# Tuning a minibinder against an Aureimonas HTH protein

How does a pair of helices grip a surface where greasy and charged side chains sit side by side? That was the problem posed by this site on an HTH cro/C1-type domain-containing protein from Aureimonas. Its helices and loops mix alanine, leucine and valine with arginines and acidic residues, so a binder has to cover nonpolar surface without stranding charges. All structures here were modelled, and all binding effects were predicted from those models rather than measured.

Target sequence: MMDGEEVYRARLAACLAAAEAASLPQVREKHLTAAKSWQALLDATMERKANVVALQHAASAKVPARDETMSETEFEIPDPVVDAIEEGTPAVKAFRQSSGQSQHDVAAEAGMTDERLAAIEQGSTPRNLELAVLSDVLDVPVDLLVDE

Starting binder, 93 residues: SAASAKSERQEELETLKEMLEAAKKGYKEIKKDLREAKKALKELRKRMAKGKASPEEEKQHRELLRIILRLRYLMRRYKRMMKKLEKAIKKAA

Predicted complex (target, then binder):
């Protein structure tokens, strides 16, 4: 069984080559769409492997191998956010506070009322559309804004 | 032609199914990694509770928490990829 990373790289390269060779725009777009999916799988695999290395290091009390544990696409979670979430702070609030943006400014840019954002930051469940807009405003991947 | 379009659709379906199986495999691996991280956190907390936690133990604790957050986020990404692929398979079928 081939290594998943090797397979994804091969599939990605094949899709990109096929897109480059395509004479019809609709054929090219099909290959580029497939390439996006293979790229997403490759990125996720690389991020998983980086976290496994980080886990092995953190569990063994060794000095971190900082350059080798980070992929280019991995989002950096700030220390204050880690601490706030551990203390029970909802993720939206933790990331907003870390960014230094006020509730008022974030709510205005997100197109929601101050009261709605305050409710979310007090534990109200955000809707999917609200999460998408907050992800854009805060520049945080949407899946990190979801609480357990 | 209809025959050509049908063959192209079948090839697309096979590719989507391959991607879905890859995503499912990744999801299983993430679930295992998350269990391992939570176990490591629990064991670290036991060591820290036996005495005054050292600065190194506090750093390890924060790093394990950060790793757990990243693994949960990755798990959600895999779930979203699987949902998108399942929808695409139904559309192509």

Every mutation was in the binder and was made on the best design so far.

## 1. E8S, T15M, R76Y and Y78M

Relative to the starting design, these mutations gave a predicted equivalent binder, and they were not kept. On helix 2, Tyr76 traded arginine's backbone hydrogen bonds and salt bridge for packing against target Pro141 and Asp143, while Met78 loosened contact with target Ala44. On helix 1, Met15 reached target Cys15, and position 8 stayed unengaged. Gains and losses may have cancelled.

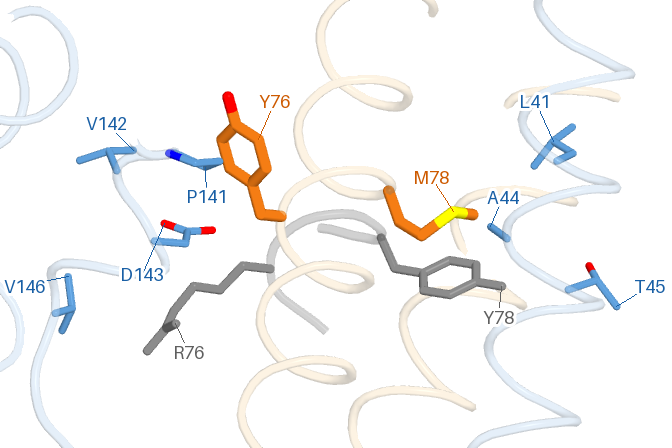
Close-up of R76Y and Y78M near target Leu41, Ala44, Pro141 and Asp143, with old side chains gray, new ones orange and target residues blue. These views use one predicted model apiece and draw its polar contacts as dashes; only those that persist from model to model count as bonds in the text.

## 2. R70N

R70N on helix 2 was a probable wash for binding and was dropped. The arginine had lain against target Asn51 and paired with target Glu74. Asparagine lost that salt bridge but hydrogen-bonded to Asn51, apparently a fair exchange.

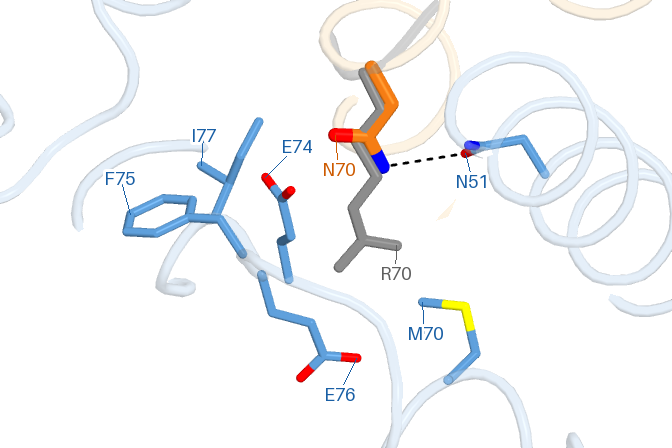
Close-up of R70N with target Asn51, Glu74 and Glu76.

## 3. L71F

According to the model, L71F likely enhanced binding, and this became the best design so far. Leucine on helix 2 had contacted target Asn51, and the larger ring also reached target Val52, plausibly burying more nonpolar surface. Hydrogen bonds appeared too, from the backbone of binder Ile67 to Asn51 and from binder Tyr78 to target Thr45.

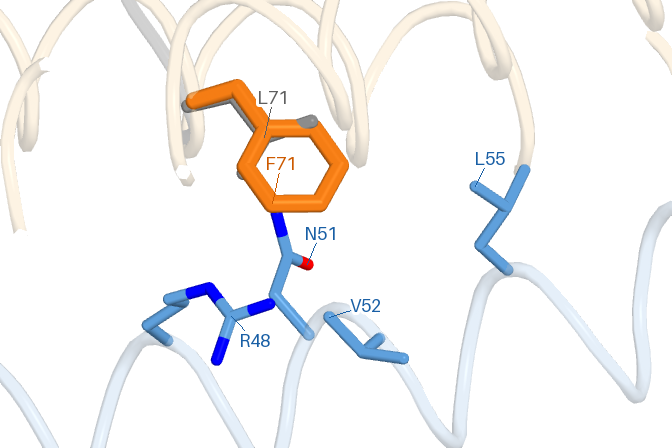
Close-up of L71F with target Arg48, Asn51, Val52 and Leu55.

## 4. M81F

Next came M81F, which left predicted binding unaffected and was not kept. The helix 2 ring retained methionine's contacts with target Ala40 and Leu41 and added target Ser37. Binder Met19, however, shifted from Leu41 to target Ala34, so the extra bulk may only have redistributed the packing.

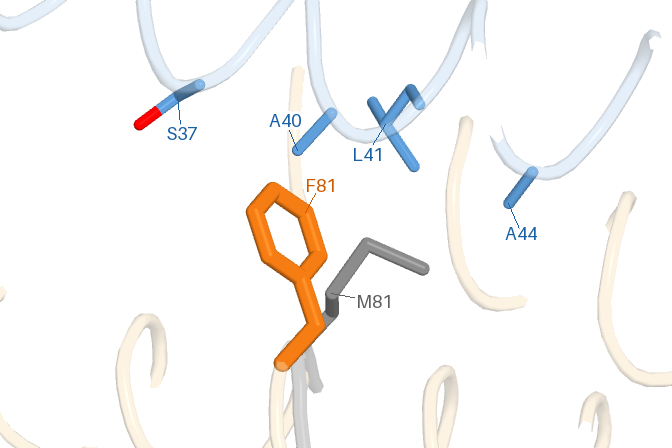
Close-up of M81F with target Ser37, Ala40, Leu41 and Ala44.

## 5. E12F

With E12F, affinity was expected to stay put, and glutamate remained. This helix 1 residue had only grazed target Lys30, whereas phenylalanine rested against it. A flexible lysine probably offered the ring little to bury.

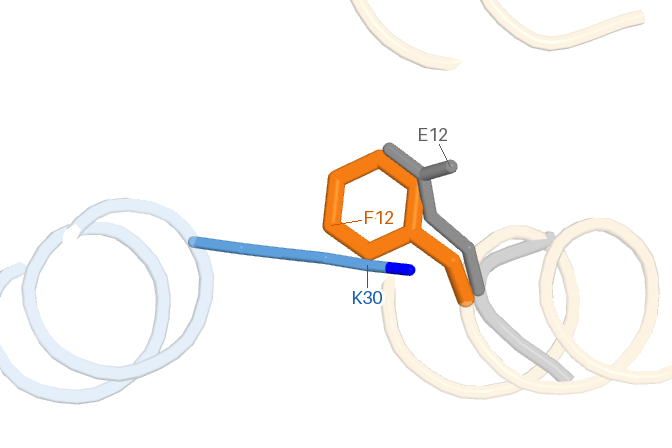
Close-up of E12F with target Lys30.

## 6. E57Q

For binding, E57Q was computed to be neutral and was set aside. Neither side chain made lasting target contact from this spot on helix 2, so the lost charge presumably had no partner to miss.

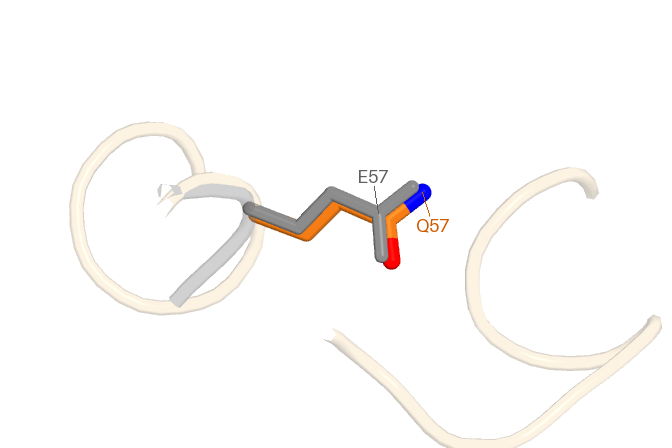
Close-up of E57Q, with no target residue near enough to be drawn.

## 7. I67H, L69M, R70G and R72K

Compared with the best design so far, this helix 2 set made a far poorer predicted binder and was rejected. His67 added a hydrogen bond to target Asn51, but Met69 lost leucine's hold on target Val82 and Ile85. Gly70 gave up a salt bridge, now with target Glu76, and Lys72 lost a faint contact with target Glu148. Binder Arg45 and Arg62 also lost salt bridges. Weaker packing and a helix-destabilizing glycine were both plausible causes.

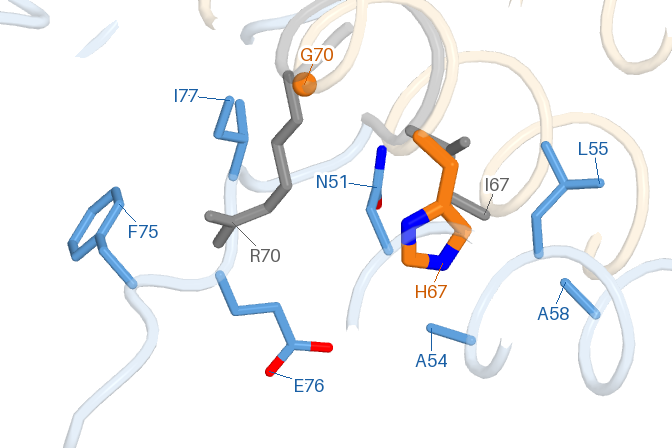
Close-up of I67H and R70G with target Asn51, Ala54, Leu55 and Glu76.

## 8. A22V, L65A, Y73T and R77H

This combination was a probable impairment to binding and was discarded. Val22 kept helix 1 against target Tyr8, but helix 2 thinned out. Ala65 scarcely reached target Val82 and Glu86, which leucine had covered, and binder Leu69 also slipped off Val82. Thr73 lost target Pro141, and His77 lost the salt bridge to target Glu47. No single loss could be assigned the blame.

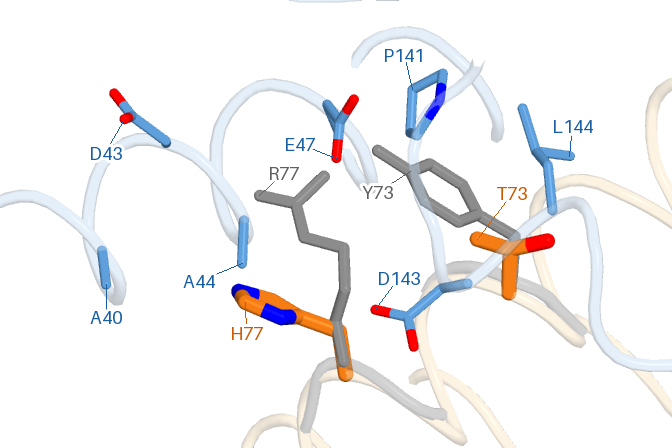
Close-up of R77H and Y73T with target Ala44, Glu47, Pro141, Asp143 and Leu144.

## 9. D33I, L64A, Y78Q and R80F

The model indicated that these mutations likely diminished binding a great deal, so none was kept. Ile33 on helix 1 touched target Arg48 and Val52 but could not pair with the arginine as aspartate had. On helix 2, Phe80 lost the salt bridge to target Asp143, while Ala64 and Gln78 held target Ala58 and Ala44, respectively, only loosely. Removing charge partners and packing together probably added up.

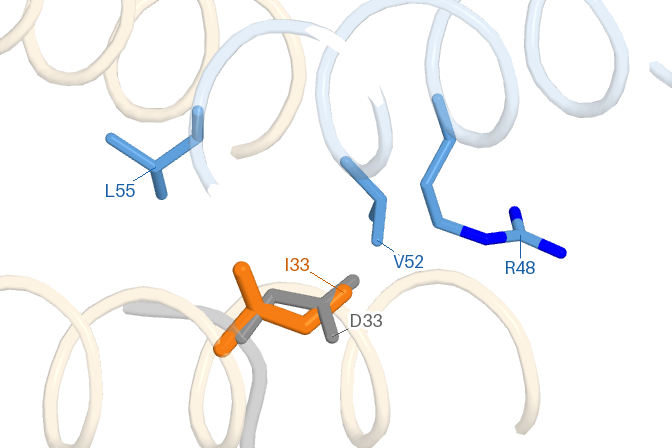
Close-up of D33I with target Arg48, Val52 and Leu55.

## 10. E14A, K25E, I30T and R47E

This design tested a group of helix 1 mutations. Predicted binding was unchanged, and they were not carried forward. Binder positions 14, 25 and 47 had no stable target contact before or after, which likely explained why even charge reversals passed. The smaller Thr30 withdrew from target Arg48 at no evident net cost.

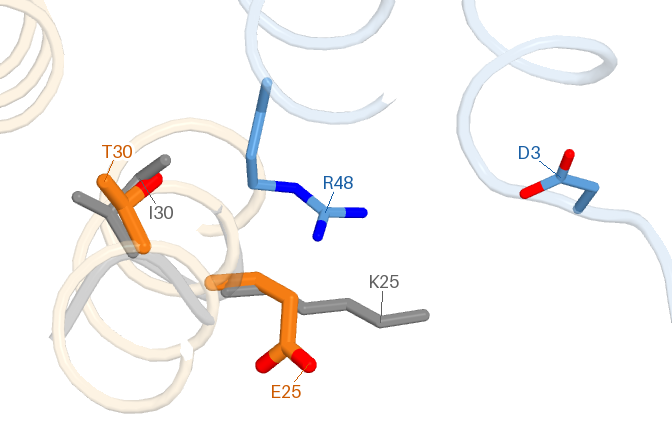
Close-up of I30T and K25E with target Asp3 and Arg48.

## 11. M19L

Given M19L, affinity was predicted to hold steady, and methionine stayed. Leucine on helix 1 kept contact with target Ser37 and Trp38 but no longer reached target Leu41, which suggested that this extra reach was dispensable.

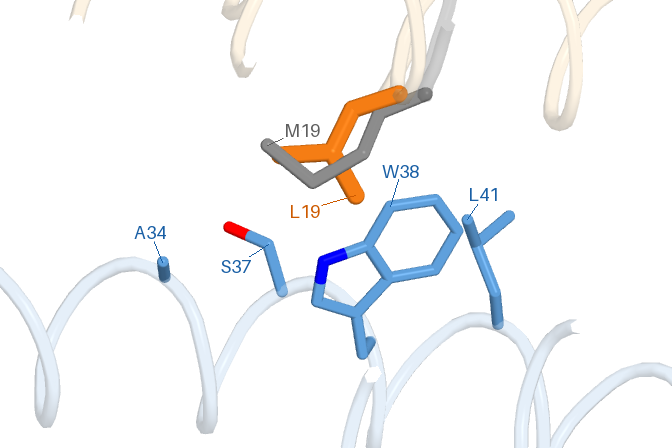
Close-up of M19L with target Ala34, Ser37, Trp38 and Leu41.

## 12. A40G, E63T, R70S and Y78F

For binding, this set was predicted to be detrimental and was dropped. Gly40 lost light contacts with target Leu55 and Ala59, while Thr63 changed little. Ser70 lost the Glu76 salt bridge and only brushed target Asn51, without the hydrogen bond asparagine had made. Phe78 gained target Leu41 but could not hydrogen-bond to target Thr45. Glycine may also have destabilized helix 1, though nothing isolated that.

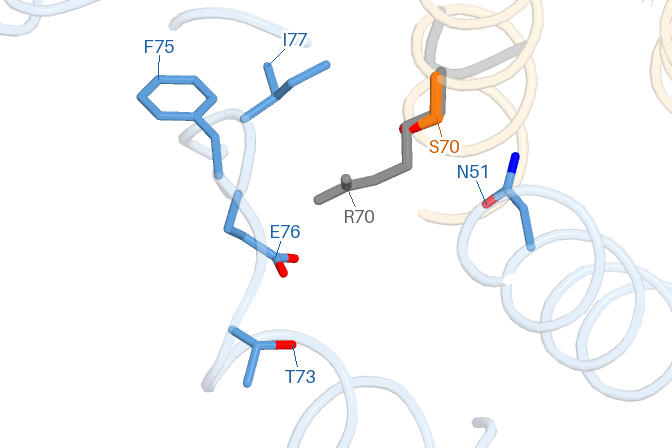
Close-up of R70S with target Asn51, Glu76 and Ile77.

## 13. R66N

Against the best design so far, R66N yielded an equivalent predicted binder and was not adopted. Asparagine on helix 2 lost the salt bridge to target Asp79 and the packing against target Ile77. It retained the hydrogen bond to Ile77's backbone and the contact with target Val82, which may have sufficed.

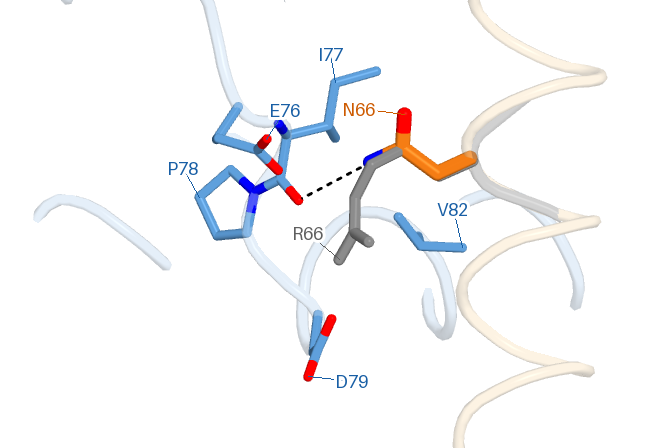
Close-up of R66N with target Ile77, Asp79 and Val82.

## 14. E8K, F71I, R76Y and Y78R

These mutations were a probable severe impairment to binding and were rejected. Ile71 lost the ring's contact with target Val52. Arg78 sat loosely by target Leu41 and Ala44, a poor setting for a charge, and Lys8 lost a marginal contact with target Lys30. Tyr76 again gave up the backbone hydrogen bonds, but it had been tolerated in design 1, so suspicion fell more on positions 71 and 78.

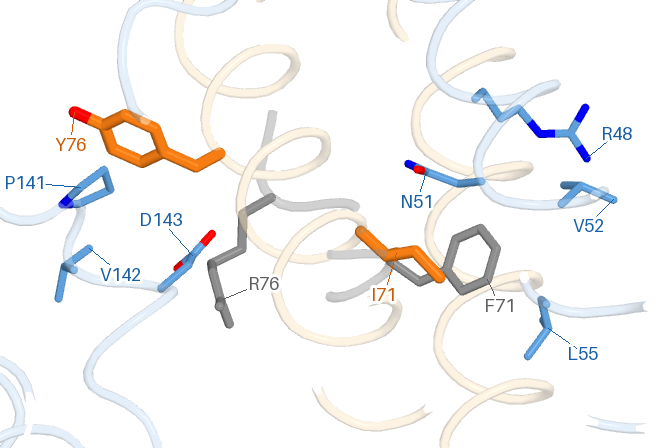
Close-up of R76Y and F71I with target Asn51, Val52, Pro141 and Asp143.

## 15. R76P

Going by the model, R76P likely weakened binding, and arginine stayed. It had hydrogen-bonded to the backbone of target Asp143 and Val146, whereas proline made no lasting contact. Tyrosine had lost those bonds in design 1 with no net penalty, so the likelier causes were the absent packing and proline's disruption of helix 2.

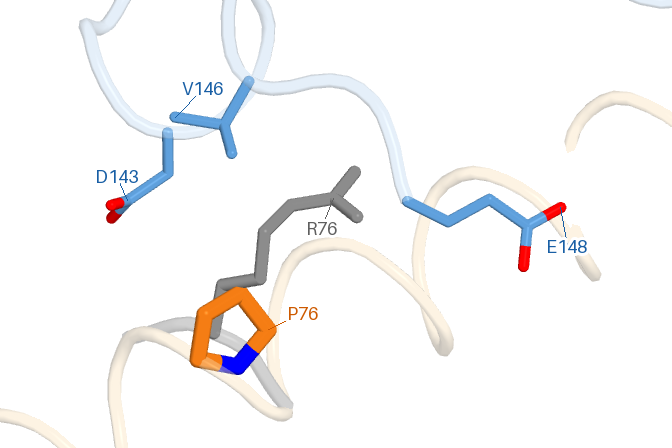
Close-up of R76P with target Asp143, Val146 and Glu148.

## 16. E18L

The mutation examined here was E18L, which had no predicted effect on binding and was not kept. Glutamate on helix 1 had paired with target Arg11 and lain against target Trp38, while leucine merely skimmed both. The contacts did not explain why that cost nothing.

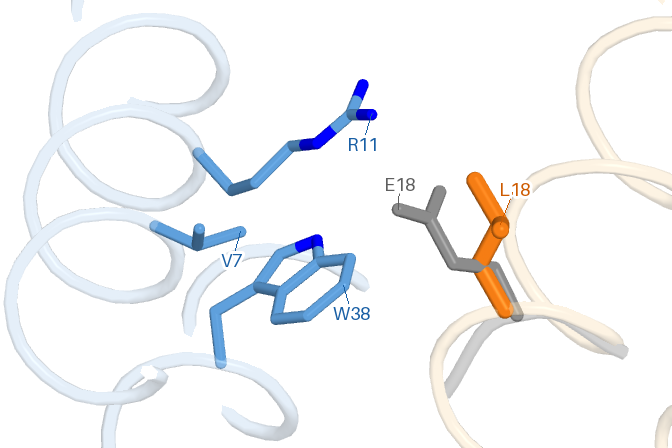
Close-up of E18L with target Val7, Arg11 and Trp38.

## 17. E29L, E58R, Y73A and R77K

With these mutations, affinity was predicted to increase, and all were carried into the new best design so far. Leu29 on helix 1 still lay along target Arg48 without the salt bridge, leaving binder Asp33 to pair with it. On helix 2, Ala73 kept target Asp143 and Leu144 but lost Pro141. Lys77 preserved the salt bridge to target Glu47 with less packing, and position 58 remained out of contact. Binder Tyr78 also lost its hydrogen bond to target Thr45. Since contacts were only lost, they did not explain the gain, although alanine's preference for helices might have contributed.

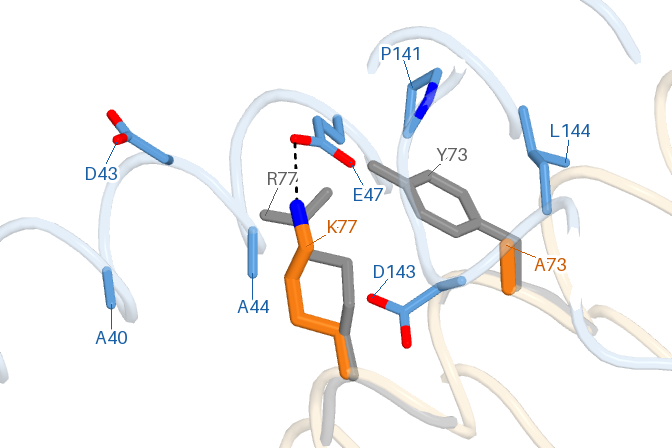
Close-up of R77K and Y73A with target Ala44, Glu47, Pro141, Asp143 and Leu144.

## 18. M19Q, E56W, R70E and R76V

For binding, this group was modelled as neutral and was not retained. Gln19 kept methionine's contacts and added a hydrogen bond to the backbone of target Ala34, while Trp56 reached target Pro64. Glu70 lost the Glu76 salt bridge, and Val76 swapped backbone hydrogen bonds for packing against target Pro141 and Asp143. The new contacts may have offset these losses.

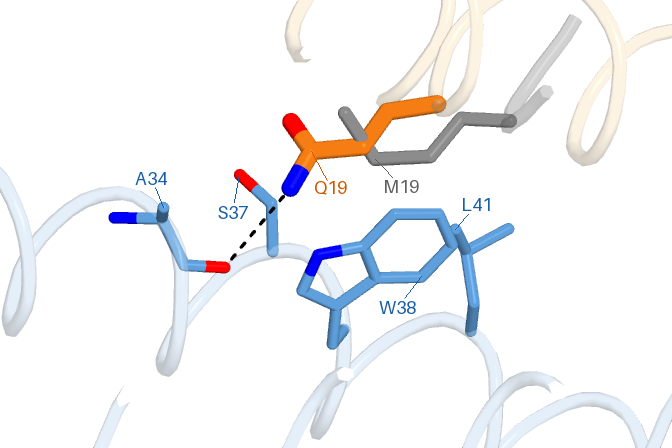
Close-up of M19Q with target Ala34, Ser37, Trp38 and Leu41.

## The resulting binder

Design 17 was the best overall, carrying L71F, E29L, E58R, Y73A and R77K. It was predicted to bind better than the start, with a confidently modelled interface.

Final sequence: SAASAKSERQEELETLKEMLEAAKKGYKLIKKDLREAKKALKELRKRMAKGKASPEERKQHRELLRIILRFRALMRKYKRMMKKLEKAIKKAA

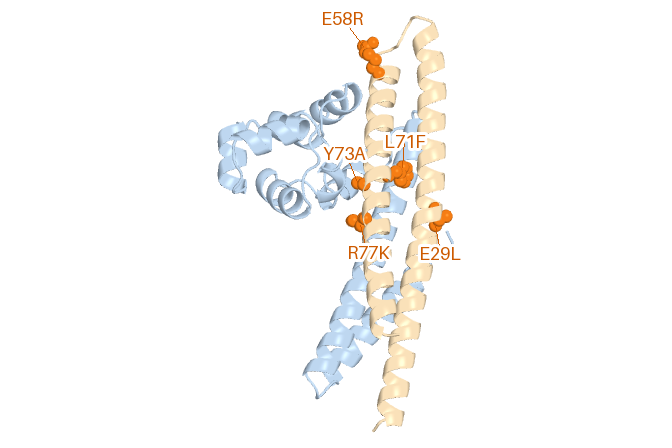
The whole final complex, with the target pale blue, the binder pale orange and side chains that differ from the start as orange spheres.

## What this target wants from a binder

The predictions favored an interface carried mainly by helix 2. The clearest preference was for phenylalanine at binder position 71, spanning target Asn51 and Val52. The better designs also kept leucines at 65 and 69 over target Val82, nonpolar residues at 64 and 67 along target Ala54 to Ala58, and Leu74, Tyr78 and Met81 along target Ala40 to Arg48.

Around that core, they retained an acid at binder position 33 for target Arg48, a base at 77 for target Glu47, and arginine at 80 for target Asp143. Evidence for these pairs and for the supporting nonpolar positions came only from grouped mutations, where they were changed at all. Salt bridges from binder positions 18, 66 and 70 were individually dispensable, and position 73 did not need a large side chain.

The predictions argued against proline at binder position 76 and, less directly, against glycine within the helices, polar or charged replacements for Tyr78, and trimming several packing residues at once. Added bulk alone at 12 or 81 brought no predicted benefit.